The target is a DUF6173 family protein from Rhodobacterales, possibly a single domain of it: MTDRPTLKPEARAVRTDCNEGDCAENQPLPEAIARGQANQKSPAEWAYLRLALYLRKFEEQLDSEHEVGIGVAGSEAGALHIRGVGYFAPDLVTFYGLDQHGAKTQLIQHVSQLNVMLKAVPKQAETAERIGFQLASRIEADGEAEAAAAGGEGGAGGGEAGAAAG

The starting design is an 83-residue minibinder: ERRYRVEIEKTDSLLRIRVYDEDDRAVARGDFLLKAIKDPEDLLDLLYIALSAMGAEDPDEVIEELRKELGVDFAVLWFPAPQ

The predicted pose of the binder on its target:
């Protein structure tokens, strides 16, 4: 009968946790993602993703003689030259690298106590390392794939469908 | 039986370790500059820590299987989830 070109069913989409403000389609929704079923990232994973972006941004400002290091408050070992970054869900972030003398060093921090400083330190080898650029590229590719799988496909209407038309 | 999936991937510049539970949730990840990994045992130590932190019953078994795969660009390993 009336296949109503009216308001689309997406307008009644079924975001069950929707509030008026939270239903705005333009919300940057880390909380919705954390709460939604599409992508259940732990606090550790979120911190890891953000740290990778901060590392890249910091590295963009460095000349070829410096690389990124991590300062640890109260440490006499100086900065850690970062060579790896990781996490263990739900709440640990890890850094792997070398101290200023080349000794292997691992820093483990709980997300609720995460307190690191990014520092420009002299490169240790012939070429300064740029782990942030490498990480950010892969994380962006991973994030696009996860968003598509998490419901970006048909689910584009999912968020608006969840706006309980009721 | 619940299982964890460990994916190891070597790119041009990074060695990537990713661990997922049976619901495909990422429970651990590590990314390391390949040039910084001068000794394969450093990689295995990091994986051992990850497996132990997740409560794996026999992390040494996974490490031994991984050691056989260090020459490949991509590997997937499975191990029992903690009880």
């Amino acid at each position: 009968m009336t296949d109503r070109p009216t308001l689309k069913p997406e307008a009644r989409a079924v975001r069950t946790d929707c509030n008026e403000g939270d239903c705005a389609e333009n919300q940057p929704l880390p909380e919705a993602i954390a709460r939604g079923q599409a992508n259940q990232k732990s606090p550790a994973e979120w911190a890891y993703l953000r740290l990778a972006l901060y590392l890249r941004k910091f590295e963009e400002q460095l000349d070829s003689e410096h690389e990124v290091g991590i300062g640890v408050a109260g440490s006499e070992a100086g900065a850690l030259h970062i060579r790896g970054v990781g996490y263990f869900a739900p709440d640990l972030v890890t850094f792997y690298g070398l101290d200023q003398h080349g000794a292997k060093t691992q820093l483990i921090q709980h997300v609720s106590q995460l307190n690191v400083m990014l520092k420009a330190v002299p490169k240790q080898a012939e070429t300064a390392e740029r782990i942030g650029f490498q990480l950010a590229s892969r994380i962006e590719a991973d994030g696009e794939a996860e968003a598509a799988a998490a419901g970006g496909e048909g689910g584009a209407g999912g968020g608006e469908a969840g706006a309980a038309a009721g | 039986e619940r299982r964890y999936r460990v994916e190891i991937e070597k790119t041009d510049s990074l060695l990537r370790i990713r661990v997922y539970d049976e619901d495909d949730r990422a429970v651990a990840r590590g990314d390391f500059l390949l040039k910084a990994i001068k000794d394969p045992e450093d990689l295995l130590d990091l994986l051992y820590i990850a497996l132990s932190a997740m409560g794996a019953e026999d992390p040494d078994e996974v490490i031994e299987e991984l050691r056989k795969e260090l020459g490949v660009d991509f590997a997937v390993l499975w191990f029992p989830a903690p009880q």

The binder's third strand pairs with the target's R83–A89 segment through backbone hydrogen bonds. On one side of this shared sheet lie target F88 and Y96; on the other are Y48, Y87 and a helix bearing I131, Q134, L135, R138 and D142. All structures and binding effects here come from computation, with no measurement behind them. Each design is built on and compared with the reference, the best design so far.

The first design makes R29L and L33I in the third strand. Binder R29 forms a salt bridge with target E45 and rests against Y87, while L33 touches R83, E129 and I131. Predicted binding is unchanged. L29 trades the salt bridge for contact with Y48, I33 keeps the same neighbours, and both retain their backbone hydrogen bonds, which may matter more than these side chains.

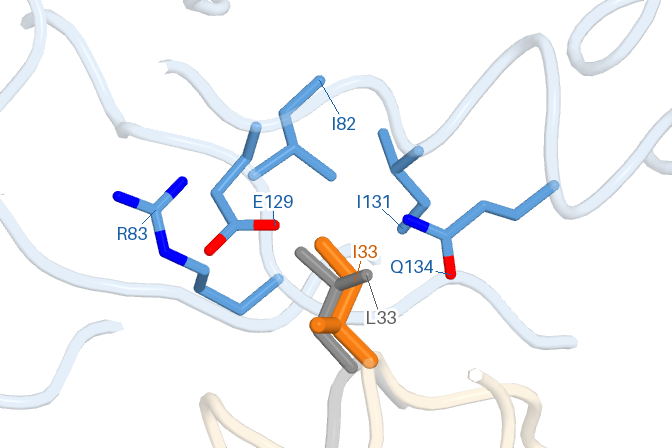
L33I beside target R83, E129 and I131, with the old side chain gray, the new one orange and target residues blue. Throughout, dashed lines are the polar contacts of just the one model drawn; the discussion ignores those that don't recur across predictions.

Next come two loop substitutions, A26V and L34R. Binder A26 only grazes target E45, Y87 and A89, and L34 has no lasting contact. The design holds level in silico. V26 reaches Y87, but that small peripheral contact seems to add little, and R34 finds no partner.

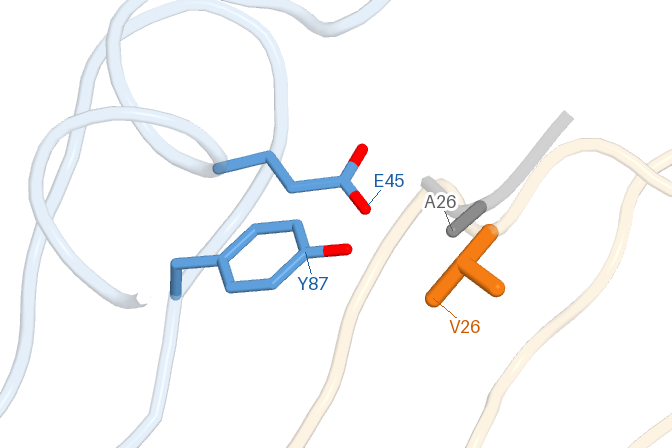
A26V near target E45 and Y87.

R16V and R29G replace two arginines. R16, in the second strand, bridges to target D142 while lying against the like-charged R138; R29 bridges to E45. Predicted binding stays about the same. V16 still touches R138, and G29 keeps the backbone bond to Y87. Neither salt bridge appears essential, although relief of repulsion from R138 could mask a cost.

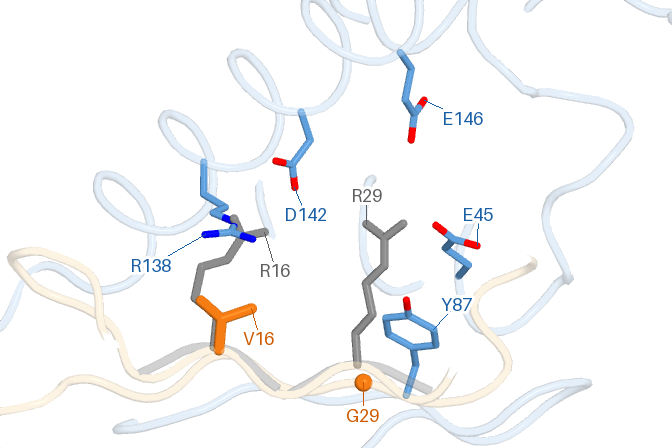
R29G and R16V with target E45, Y87, R138 and D142.

A26V returns with A28L, which enlarges a third-strand alanine touching target F88. The result is an equivalent predicted binder. V26 again meets Y87 and L28 lies against F88, so the added bulk brings no evident benefit in this pairing.

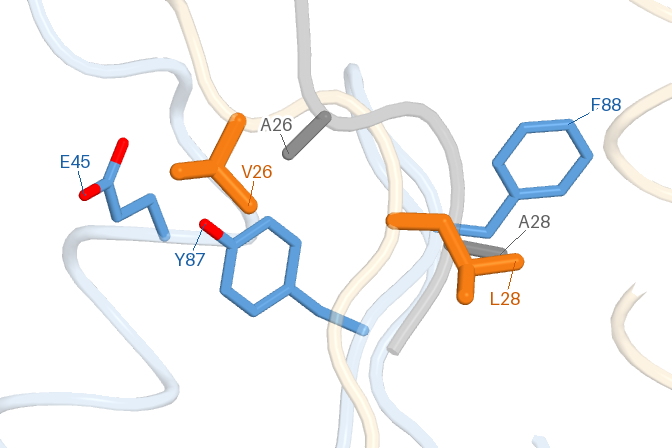
A26V and A28L beside target Y87 and F88.

R25K alters a loop residue that skims target Q40, and F32L a strand residue touching G84 and Y96. Predicted binding does not move appreciably. K25 remains marginal, while L32 loses G84 but keeps Y96, suggesting that an aliphatic side chain can serve here.

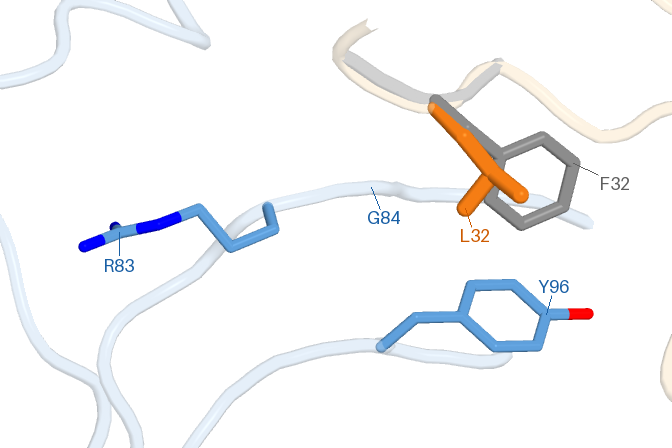
F32L with target G84 and Y96, the old binder superposed on the new pose.

E9R and S13I face the target helix, where first-strand E9 pairs with R138 and loop residue S13 hydrogen-bonds to Q134. This design underperforms in silico. R9 makes no steady contact, and I13 touches Q134 but cannot hydrogen-bond through its side chain. Either lost polar interaction could be responsible, and the starting design remains the reference.

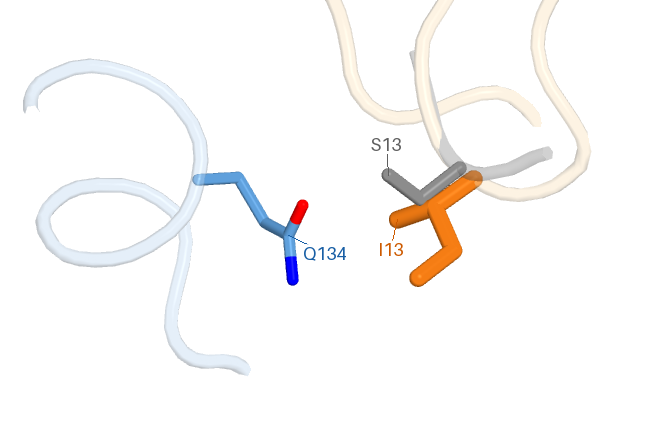
S13I beside target Q134.

A28L is now combined with G30D. Binder A28 touches target F88, and G30, further along the strand, scarcely meets V85 and G86. Predicted binding is improved, and both substitutions enter the reference. D30 lies against Y96 and hydrogen-bonds to it, L28 contacts F88, and binder V27 now touches F88 too. Since A28L made no difference alongside A26V, the new bond to the tyrosine is the likelier explanation, though the two substitutions may cooperate.

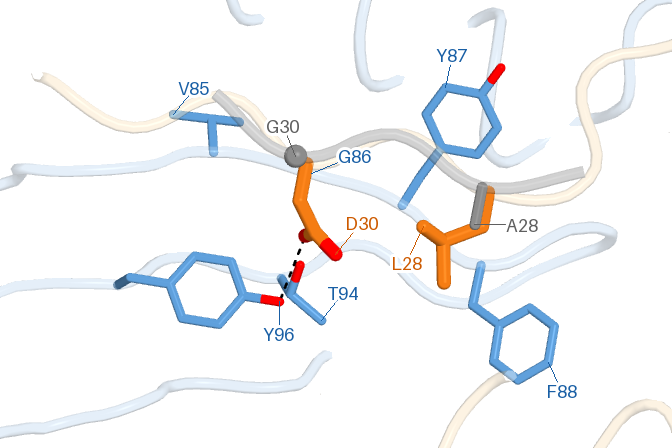
G30D and A28L with target F88, T94 and Y96.

R16I removes the arginine between target R138 and D142, while W78E changes a fourth-strand residue with no steady contact. The design ties with the reference in silico and is set aside. I16 keeps the R138 contact without the D142 salt bridge. Binder R18 now sits near R138, and R29 exchanges its E45 bridge for a hydrogen bond to Y48, also approaching R138. These changes may roughly cancel.

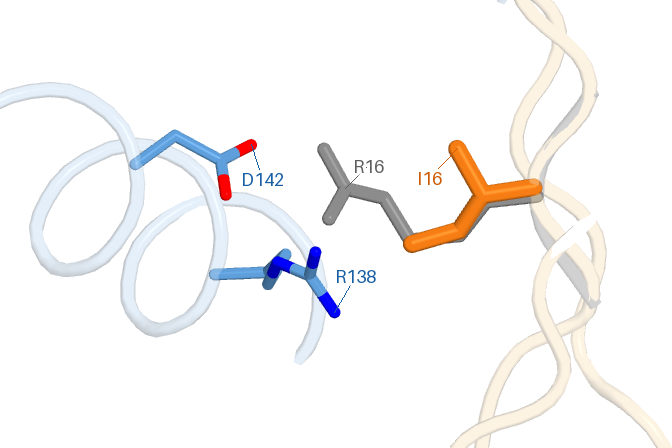
R16I beside target R138 and D142.

The same R16I is then paired with D31V. Third-strand D31 hydrogen-bonds to target Y48, touches L135 and pairs through its backbone with V85. This is a better predicted binder, and it becomes the reference with both substitutions. The pose shifts: V31 gives up Y48 but keeps L135 and V85, I16 rests against R138, and binder R29 gains a salt bridge to E144. Valine suits a strand and is a more natural neighbour for leucine than a carboxylate is. That makes D31V the probable contributor, given that R16I with W78E had no net effect.

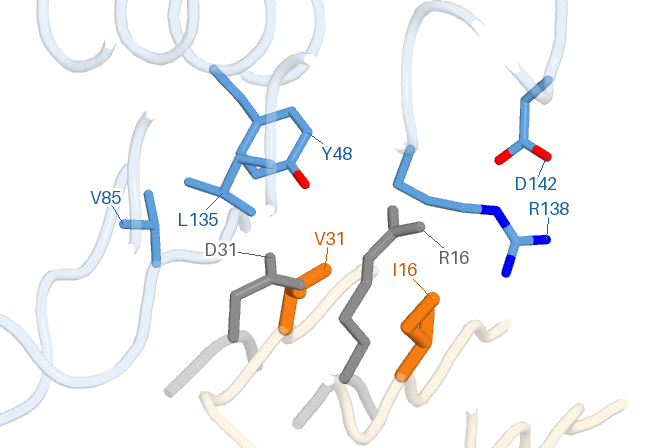
D31V and R16I with target Y48, V85, L135, R138 and D142.

L46F enlarges a residue in the binder's first helix that touches target Y96, and F74L shrinks a fourth-strand residue with no regular contact. Predicted binding is reduced. F46 still meets Y96 and L74 stays clear of the target. The ring may crowd the area around the tyrosine, but the contacts show no definite cause.

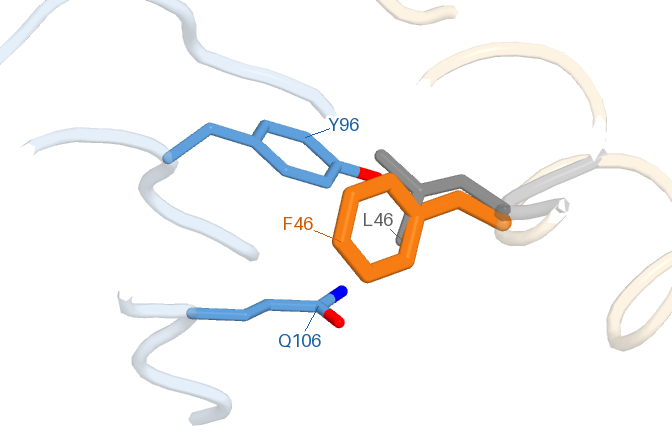
L46F near target Y96 and Q106.

F74L appears again with A36S, in a loop where the alanine touches target R83. The design outperforms the reference in silico, and both substitutions are kept. S36 still contacts R83, and L74 brushes target residues A13 to T16. The pose shifts, and binder D30 adds a hydrogen bond to T94, so the benefit may be indirect. Neither substitution can be credited alone, but the result casts suspicion on L46F in the previous design.

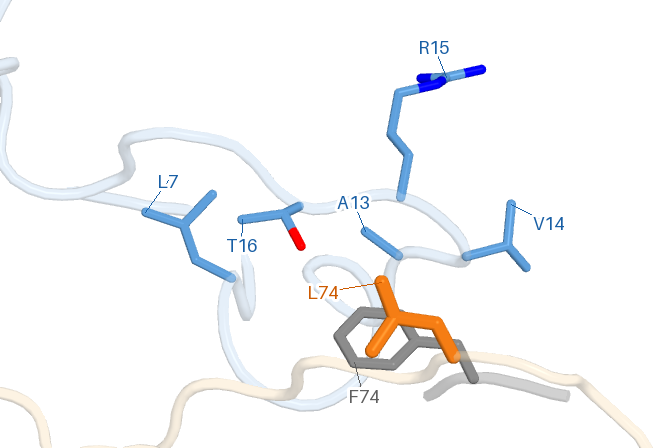
F74L near target A13, V14, R15 and T16.

R18K and V31M follow. Second-strand R18 bridges to target D142 near R138, and V31 sits against L135. The outcome is a poorer predicted binder. K18 preserves the charge interactions and M31 extends to R138, but the pose moves, costing binder D30 its bond to T94 and A26 its contact with Y87. The longer methionine may fit less well than valine, though the lysine could also contribute.

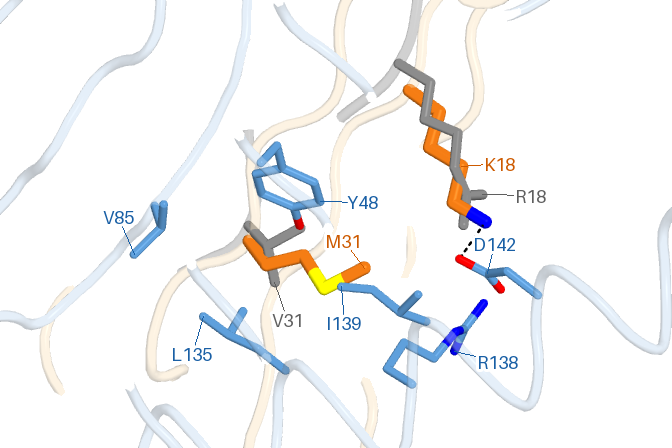
V31M and R18K with target L135, R138 and D142.

L28A restores the original alanine against target F88, and K68L changes a second-helix residue with no sustained contact. Predicted binding is sharply reduced. A28 still touches F88, but the pose shifts, binder M54 comes against that ring, and the D30–T94 bond disappears. Leucine may now be needed to seat the strand, even though it added nothing alongside A26V; an indirect effect of K68L cannot be excluded.

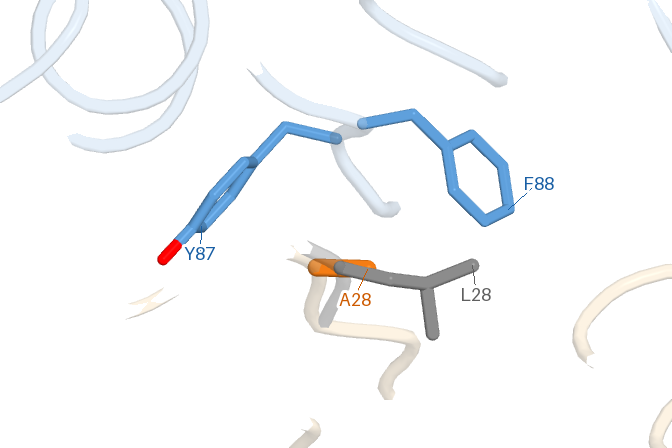
L28A beside target Y87 and F88.

F32Y adds a hydroxyl to the ring touching target Y96, and A53E puts a charge on a first-helix position touching F88. This is a much poorer predicted binder. Y32 meets G84 and Y96, and E53 lies against F88. The pose changes, and the binder-to-target contacts A26–Y87, D30–T94 and A50–F88 are lost. A carboxylate pressed against a hydrophobic ring is a plausible cause, as is an awkwardly buried hydroxyl.

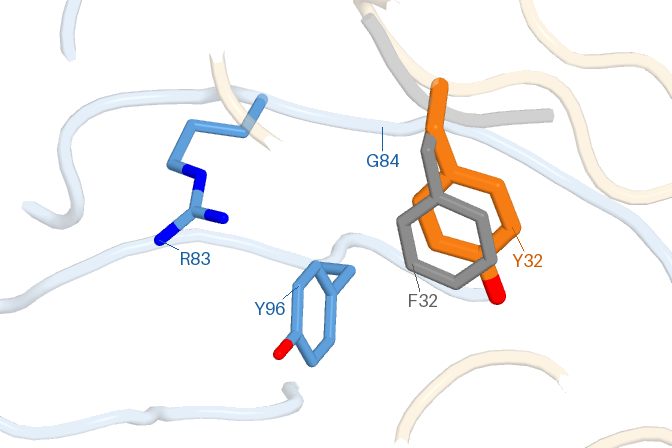
F32Y with target R83, G84 and Y96.

E69A shortens a second-helix residue touching target R12, while W78F alters one that has no steady partner. The design underperforms in silico. Neither new side chain holds a contact, and the shifted pose again lacks the D30–T94 bond. Losing an acidic neighbour of R12 may account for this, although W78F could affect the binder's own fold.

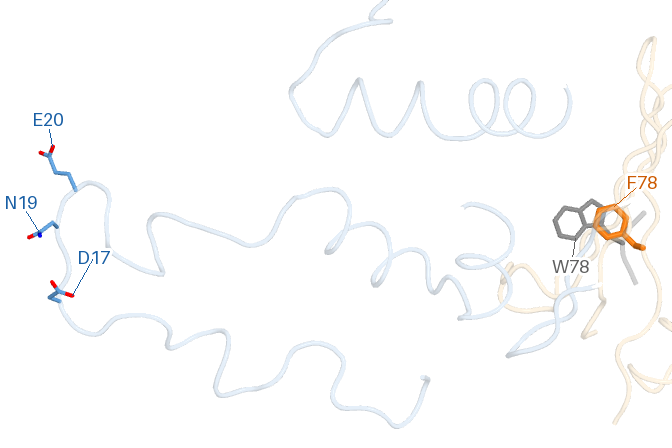
W78F near target D17, N19 and E20.

E9W and L77W introduce two tryptophans, replacing the first-strand partner of target R138 and a fourth-strand leucine touching R12. Predicted binding falls steeply. W9 lies against R138 without a salt bridge, and W77 leaves R12 and only skims target P9. The pose moves, losing D30–T94 and A50–F88. Both designs that replace E9 fare worse, consistent with a need for its charge, though each carries a second substitution.

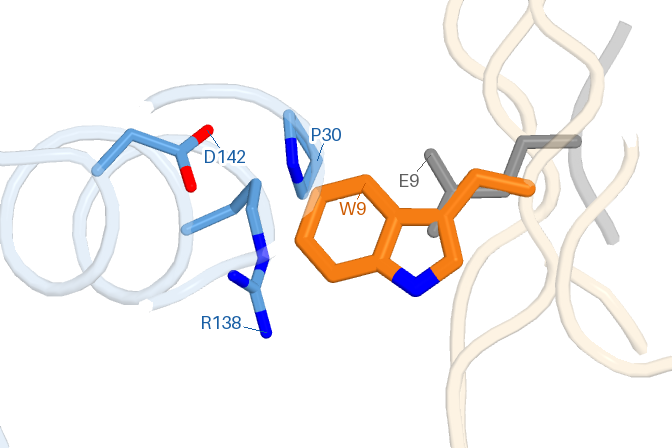
E9W near target R138 and D142.

The best design overall carries R16I, A28L, G30D, D31V, A36S and F74L. It is a far better predicted binder than the start, with a confidently modelled interface: ERRYRVEIEKTDSLLIIRVYDEDDRAVLRDVFLLKSIKDPEDLLDLLYIALSAMGAEDPDEVIEELRKELGVDLAVLWFPAPQ

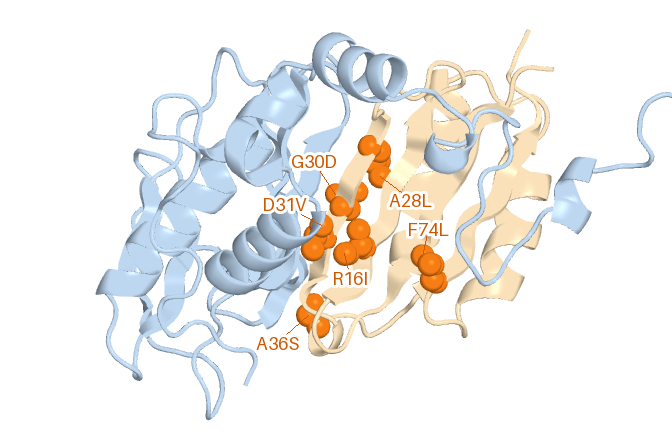
The final complex, with the target pale blue, the binder pale orange and side chains that differ from the start as orange spheres.

The predictions favor a binder strand that pairs with target R83, V85, Y87 and A89. On one face, they favor hydrophobic side chains around target F88, with leucine at binder position 28 and alanine at 53. Beside them, aspartate at 30 bonds to target T94 and Y96, while F32 and L46 flank the tyrosine. On the other face, they favor a compact hydrophobic residue at 31 against target L135, glutamate at 9 for R138 and serine at 13 for Q134. Binder E69 and L77 cover target R12 at the edge, and positions 16 and 29 appear tolerant. The changes to avoid, each tested only in a pair, are charge against target F88, loss of the acid facing R138, shrinking binder L28, and larger side chains at binder positions 31, 32, 46 and 77.